# Designing a Minibinder for an Exposed Strand of EutN/CcmL

The surface covered by this binder centred on an exposed β-strand, with a patch of proline, leucine and aromatic side chains beside it. It belonged to the bacterial ethanolamine utilization protein EutN/carboxysome structural protein CcmL. All structures and binding effects described here were computed, and none was measured.

Target sequence: MIAATVIGKVWVSTKLKELPSGALVTVAPDSNKNEHIVALDPLGCGEGERVLLVTGSTASNYFSTPNKIIDALVVASIDHS

Starting 64-residue minibinder: NPRERAGVRLERARRDPPGGFGFFRFRADSGTIYTFAVPAHSPADMEYAEEYALDMAVELEAAQ

The binder's third strand paired with the target, its Ile33, Thr35 and Ala37 forming backbone hydrogen bonds with target Asp79, Ser77 and Val75, respectively. Binder Phe21, Phe23 and Pro39 covered the adjoining patch. Each variant was made by mutating the best design so far.

## The paired strand

Thr35Arg left predicted binding about the same and was not kept. Arginine preserved the backbone bond to target Ser77, packed against Ser77 and Leu43, hydrogen-bonded to the Leu43 backbone and formed a salt bridge with target Glu49. The cost of desolvating and immobilizing a long, charged side chain may have offset these additions.

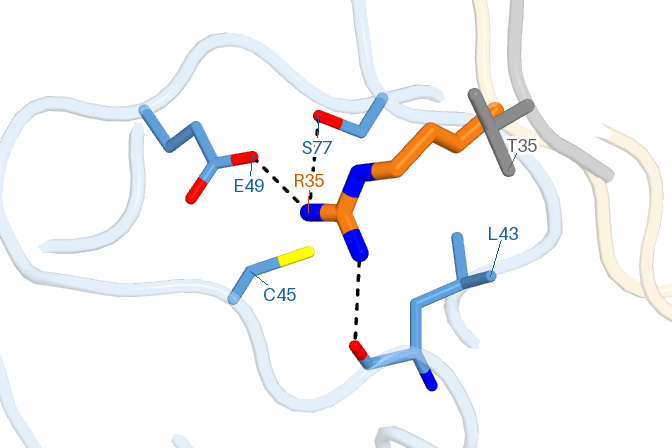
Thr35Arg is shown near target Leu43, Cys45, Glu49 and Ser77, with the old side chain gray, the new one orange and the target residues blue. Throughout, dashed lines are the polar contacts of just the one model drawn; the description keeps to bonds found in a majority of the models.

Together, Phe23Glu, Phe36Lys and Val38Thr made predicted binding much weaker. The original residues had touched target Leu43, Ala76 and, marginally, Tyr62, respectively, and the variant could not be placed reliably. Putting charges against nonpolar surfaces was a plausible cause, although no mutation was isolated.

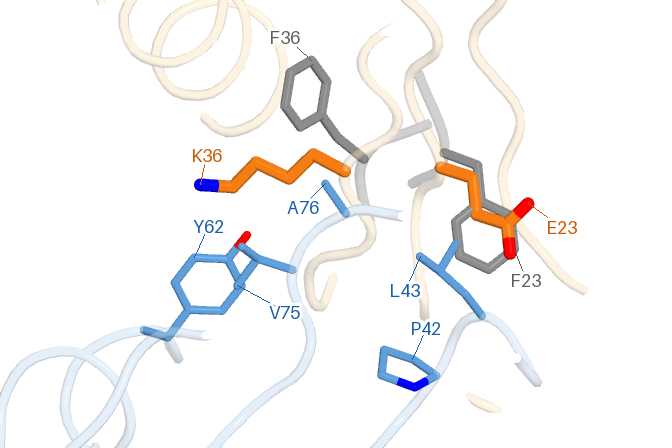
Phe36Lys and Phe23Glu are overlaid on the earlier pose near target Pro42, Leu43, Tyr62, Val75 and Ala76.

A variant with Phe36Leu and Pro39Val was predicted to bind much more weakly. Binder Phe36 had rested on target Ala76, and Pro39 on target Tyr62 and Phe63. With no dependable model of the new complex, either change could have been responsible.

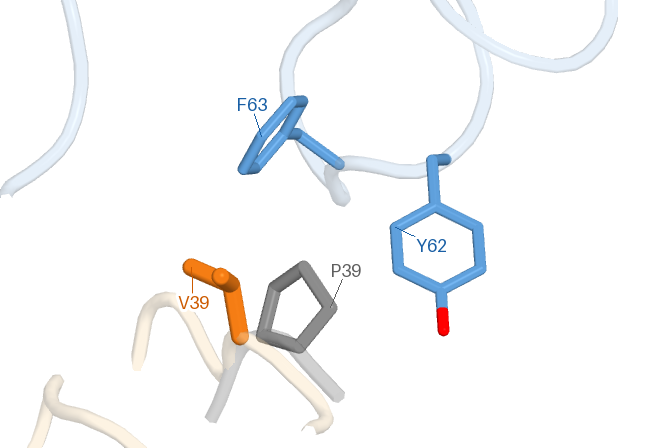
Pro39Val is overlaid on the earlier pose beside target Tyr62 and Phe63.

With Ala37Leu alone, predicted binding was far weaker, and no convincing bound structure emerged. Alanine had nestled against target Pro42 and Leu43 while its backbone bonded to target Tyr62 and Val75. A site held so close probably had room for little more than a methyl group.

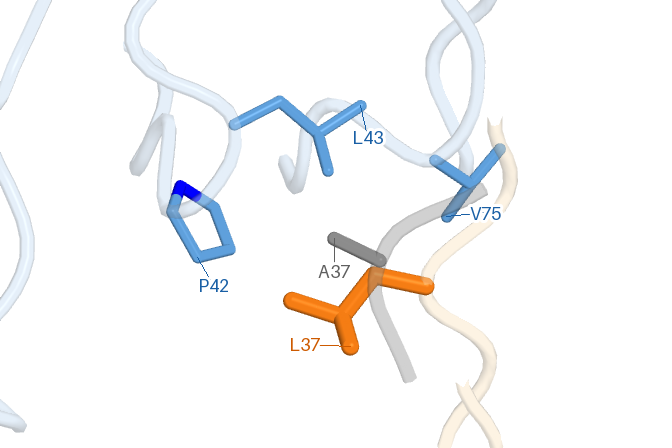
Ala37Leu is shown with target Pro42, Leu43 and Val75.

Val38Phe weakened predicted binding. Valine had only grazed target Tyr62, and the variant's placement was uncertain, so the contacts offered little explanation.

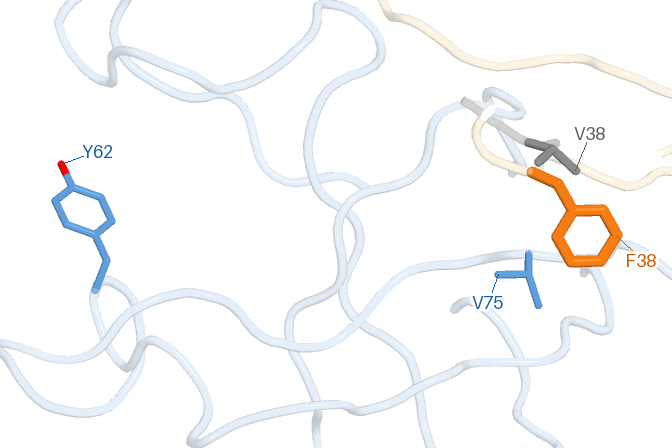
Val38Phe is shown with target Tyr62 and Val75.

Combining Thr35Arg with Phe36Leu gave stronger predicted binding, and this variant replaced the start as the best design so far. Arg35 again reached target Leu43, Glu49 and Ser77, whereas Leu36 only brushed target Leu43, Val75 and Ala76. Since arginine alone had made no clear difference, the smaller residue at position 36 apparently mattered, by itself or with Arg35, perhaps by letting the strands settle together. This also cast suspicion on Pro39Val in the earlier pair.

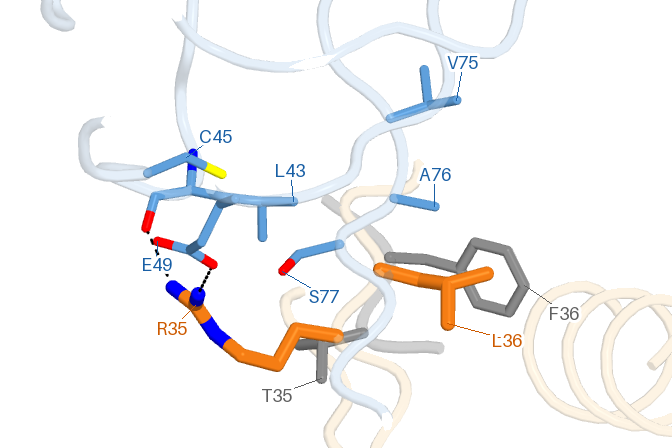
Thr35Arg and Phe36Leu are shown among target Leu43, Glu49, Val75, Ala76 and Ser77.

## The borders of the interface

The Thr32His variant was predicted to bind more weakly than this double mutant. Threonine had both touched and hydrogen-bonded to target His80, while histidine kept only the packing. Binder Gln64 also lost its hold on His80, suggesting that the short hydroxyl side chain better suited this polar corner.

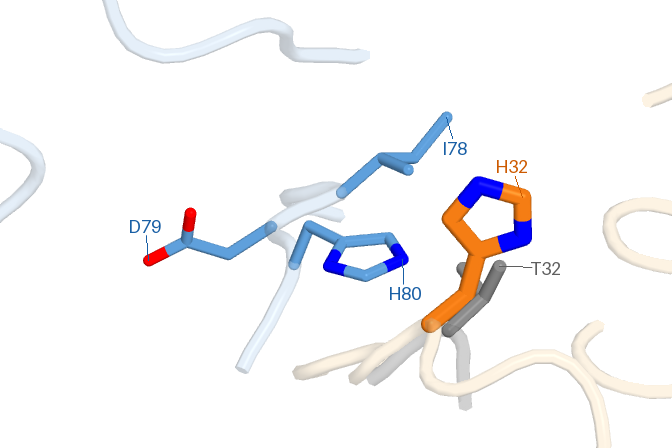
Thr32His is shown with target Ile78, Asp79 and His80.

Gly20Met led to weaker predicted binding. Glycine had made no steady contact, and methionine reached target Pro20. Despite this and other added contacts, binder Met56 left target Met1, and binder Thr32 and Gln64 loosened their grip on target His80. Those distant losses may have outweighed the gains.

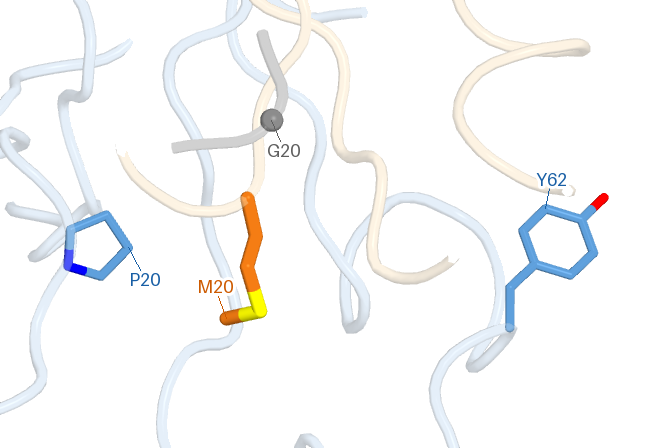
Gly20Met is shown with target Pro20 and Tyr62.

When Phe23Ser, Gly31Asn and Tyr34Arg were combined, predicted binding became much weaker, with no reliable complex. Binder Phe23 had covered target Pro42 and Leu43, Tyr34 had lain against target Ile78, and Gly31 had hardly met the target. Losing aromatic packing was a likely cause, but the effects could not be separated.

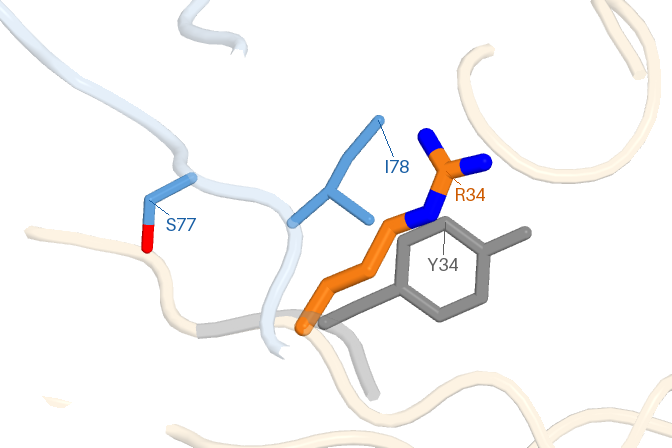
Tyr34Arg is shown with target Ser77 and Ile78.

The variant carrying Gly19Gln, Phe21Leu and Ile33Phe was predicted to bind much more tightly, and all three mutations were carried forward. Binder residue 19 exchanged a backbone bond to target Tyr62 for one to target Ser64 and packed against Phe63. Leu21 retained contact with target Pro42 and Tyr62 but touched Phe63 in place of Leu73. Phe33 preserved the backbone pairing with target Asp79, and binder Ala37 gained a backbone bond to Tyr62. A better fit around the target's aromatic pair seemed likely, though this variant alone could not assign the credit.

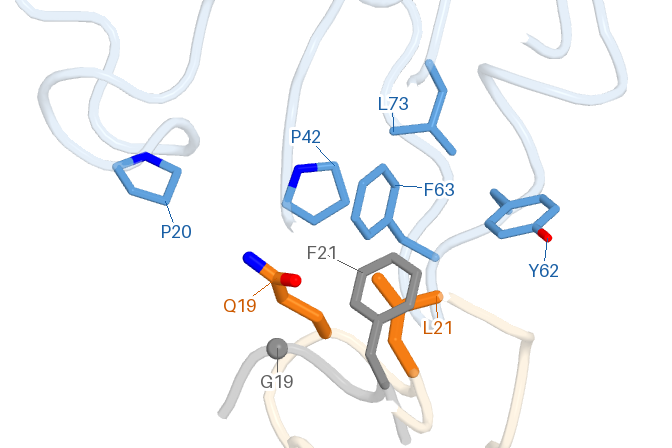
Phe21Leu and Gly19Gln are shown among target Pro20, Pro42, Tyr62, Phe63 and Leu73.

Against this new best design so far, Phe23Val, Thr32Asn and Val38Tyr greatly weakened predicted binding. They altered the ring covering target Pro42 and Leu43, the hydrogen-bond partner of target His80 and a residue skimming target Tyr62. No trustworthy model remained to show which mattered most.

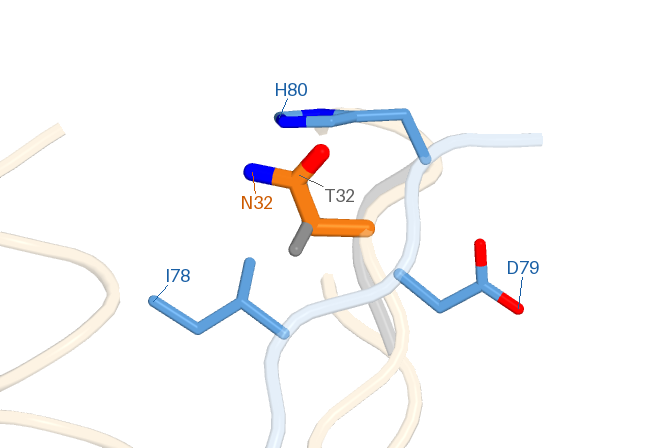
Thr32Asn is shown with target Ile78, Asp79 and His80.

## The hydrophobic patch and its neighbouring loops

Predicted binding was far weaker with Gln19Asp, Ala37Pro and His41Asp, and the binder found no well-defined position. Binder Gln19 and His41 had both hydrogen-bonded to target Ser64, while Ala37 had paired with target Val75. Proline lacks a backbone amide hydrogen and could have disrupted that pairing, although it was not tested alone.

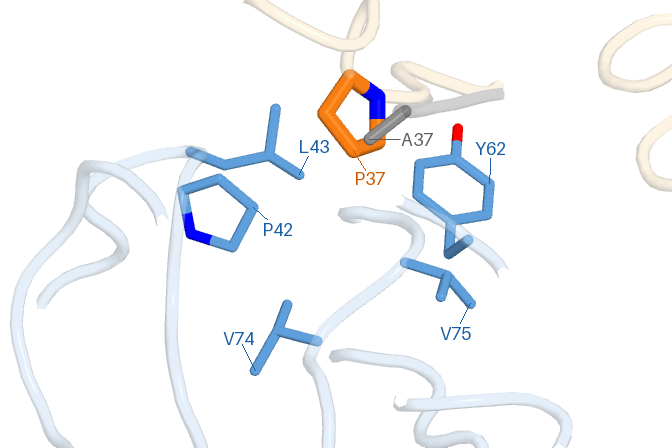
Ala37Pro is shown with target Pro42, Leu43, Tyr62, Val74 and Val75.

Leu36Tyr produced much weaker predicted binding. Both side chains lay against target Ala76, but with tyrosine, binder Arg35 lost its packing on target Ser77 and binder Gln64 parted from target His80. As with the original phenylalanine, a ring may have been too bulky here, and the hydroxyl may have been costly to bury.

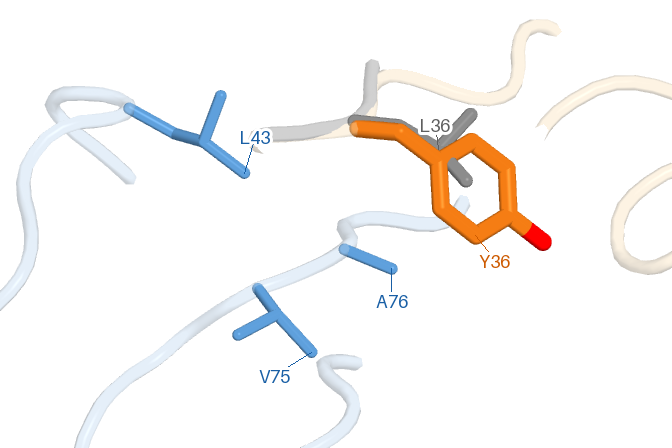
Leu36Tyr is shown with target Leu43, Val75 and Ala76.

Leu21Phe, which restored the starting residue, made predicted binding far weaker. The ring stayed on target Pro42 but met Leu40 and Leu73 instead of Tyr62 and Phe63. Binder Gln19 lost its contacts with target Phe63 and Ser64, and Ala37 its bond to target Tyr62. This single reversal showed that Leu21 mattered in this design, probably because it let the neighbouring loop lie against the target.

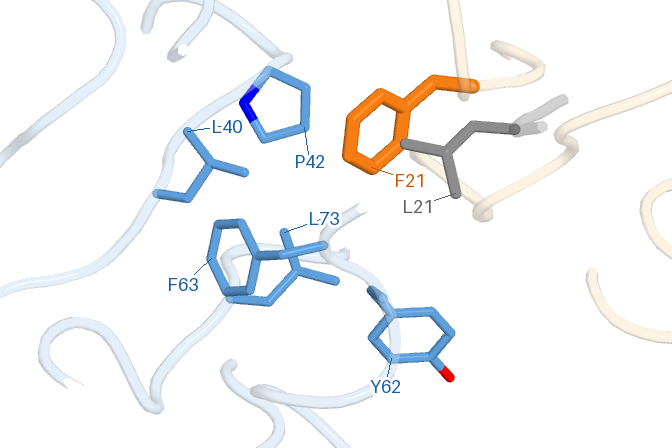
Leu21Phe is shown among target Leu40, Pro42, Tyr62, Phe63 and Leu73.

With Ala37Arg and Gln64Ile, the binder was predicted to bind much more weakly and could not be positioned with confidence. Isoleucine could not reproduce glutamine's side-chain hydrogen bond to target His80, and arginine probably overfilled alanine's place beside target Leu43.

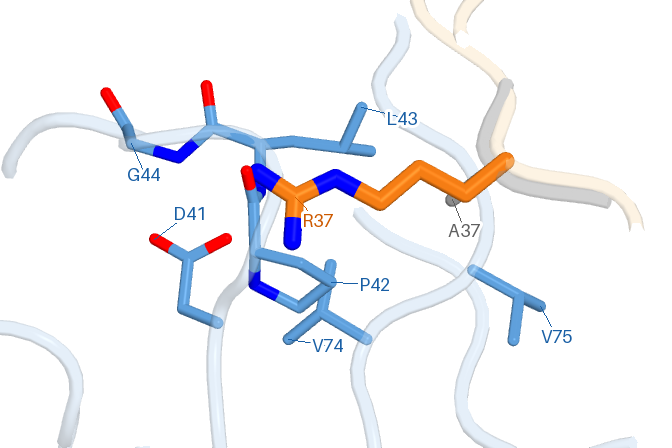
Ala37Arg is overlaid on the earlier pose near target Asp41, Pro42, Leu43 and Val75.

Ala37Met, Val38Met and Pro39Phe together yielded far weaker predicted binding and no credible complex. Binder Ala37 had fitted against target Leu43, with Pro39 on target Tyr62 and Val38 just reaching it. All three replacements were larger, so crowding was a reasonable explanation.

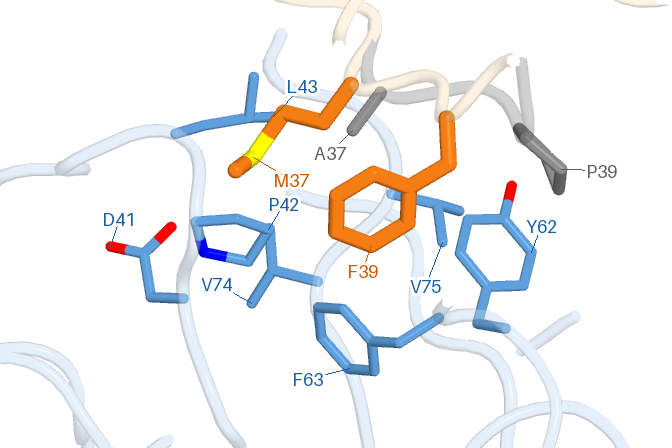
Ala37Met and Pro39Phe are overlaid on the earlier pose near target Pro42, Leu43, Tyr62, Phe63 and Val75.

Gln19Asp on its own strengthened predicted binding and was kept. Aspartate retained the packing on target Phe63 and the backbone bond to target Ser64, while adding hydrogen bonds to the side chain and backbone of target Ser21. Its short carboxylate appeared well placed to accept them. The earlier triple variant containing Asp19 had therefore probably suffered from Ala37Pro, His41Asp or both.

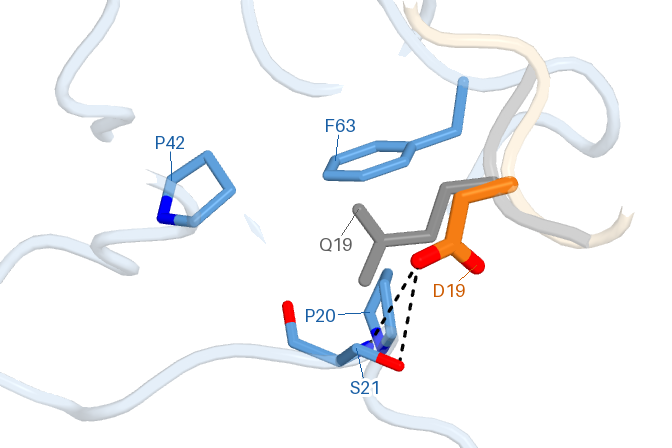
Gln19Asp is shown with target Pro20, Ser21, Pro42 and Phe63.

## The interface as a whole

The best design overall differed from the start by Gly19Asp, Phe21Leu, Ile33Phe, Thr35Arg and Phe36Leu. It was predicted to bind much more tightly than the start, through a confidently modelled interface.

Final sequence: NPRERAGVRLERARRDPPDGLGFFRFRADSGTFYRLAVPAHSPADMEYAEEYALDMAVELEAAQ

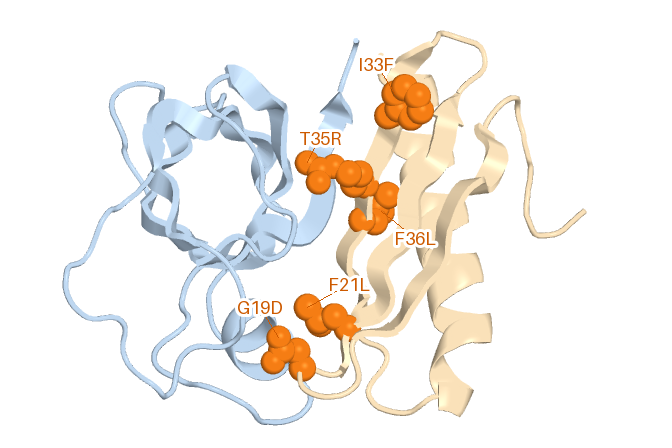
The final complex is shown with the target pale blue, the binder pale orange and the side chains that differ from the start as orange spheres.

The predictions favored a binder strand whose backbone at positions 33, 35 and 37 paired with target Asp79, Ser77 and Val75. Along it, they preferred a small alanine at 37 and leucine at 36, accompanied by arginine at 35 facing target Glu49. Over the hydrophobic patch they favored leucine at 21, with Phe23 and Pro39 retained, although those two were changed only alongside other residues. At the borders, short polar side chains did best: Asp19 for target Ser21 and Thr32 for target His80.

The changes to avoid, by these predictions, were aromatic rings at binder positions 21, 36 and 38, larger residues or probably proline at 37, methionine at 20 and histidine at 32. Less certainly, they also argued against polar replacements for binder Phe23 and Tyr34, which covered nonpolar parts of the target.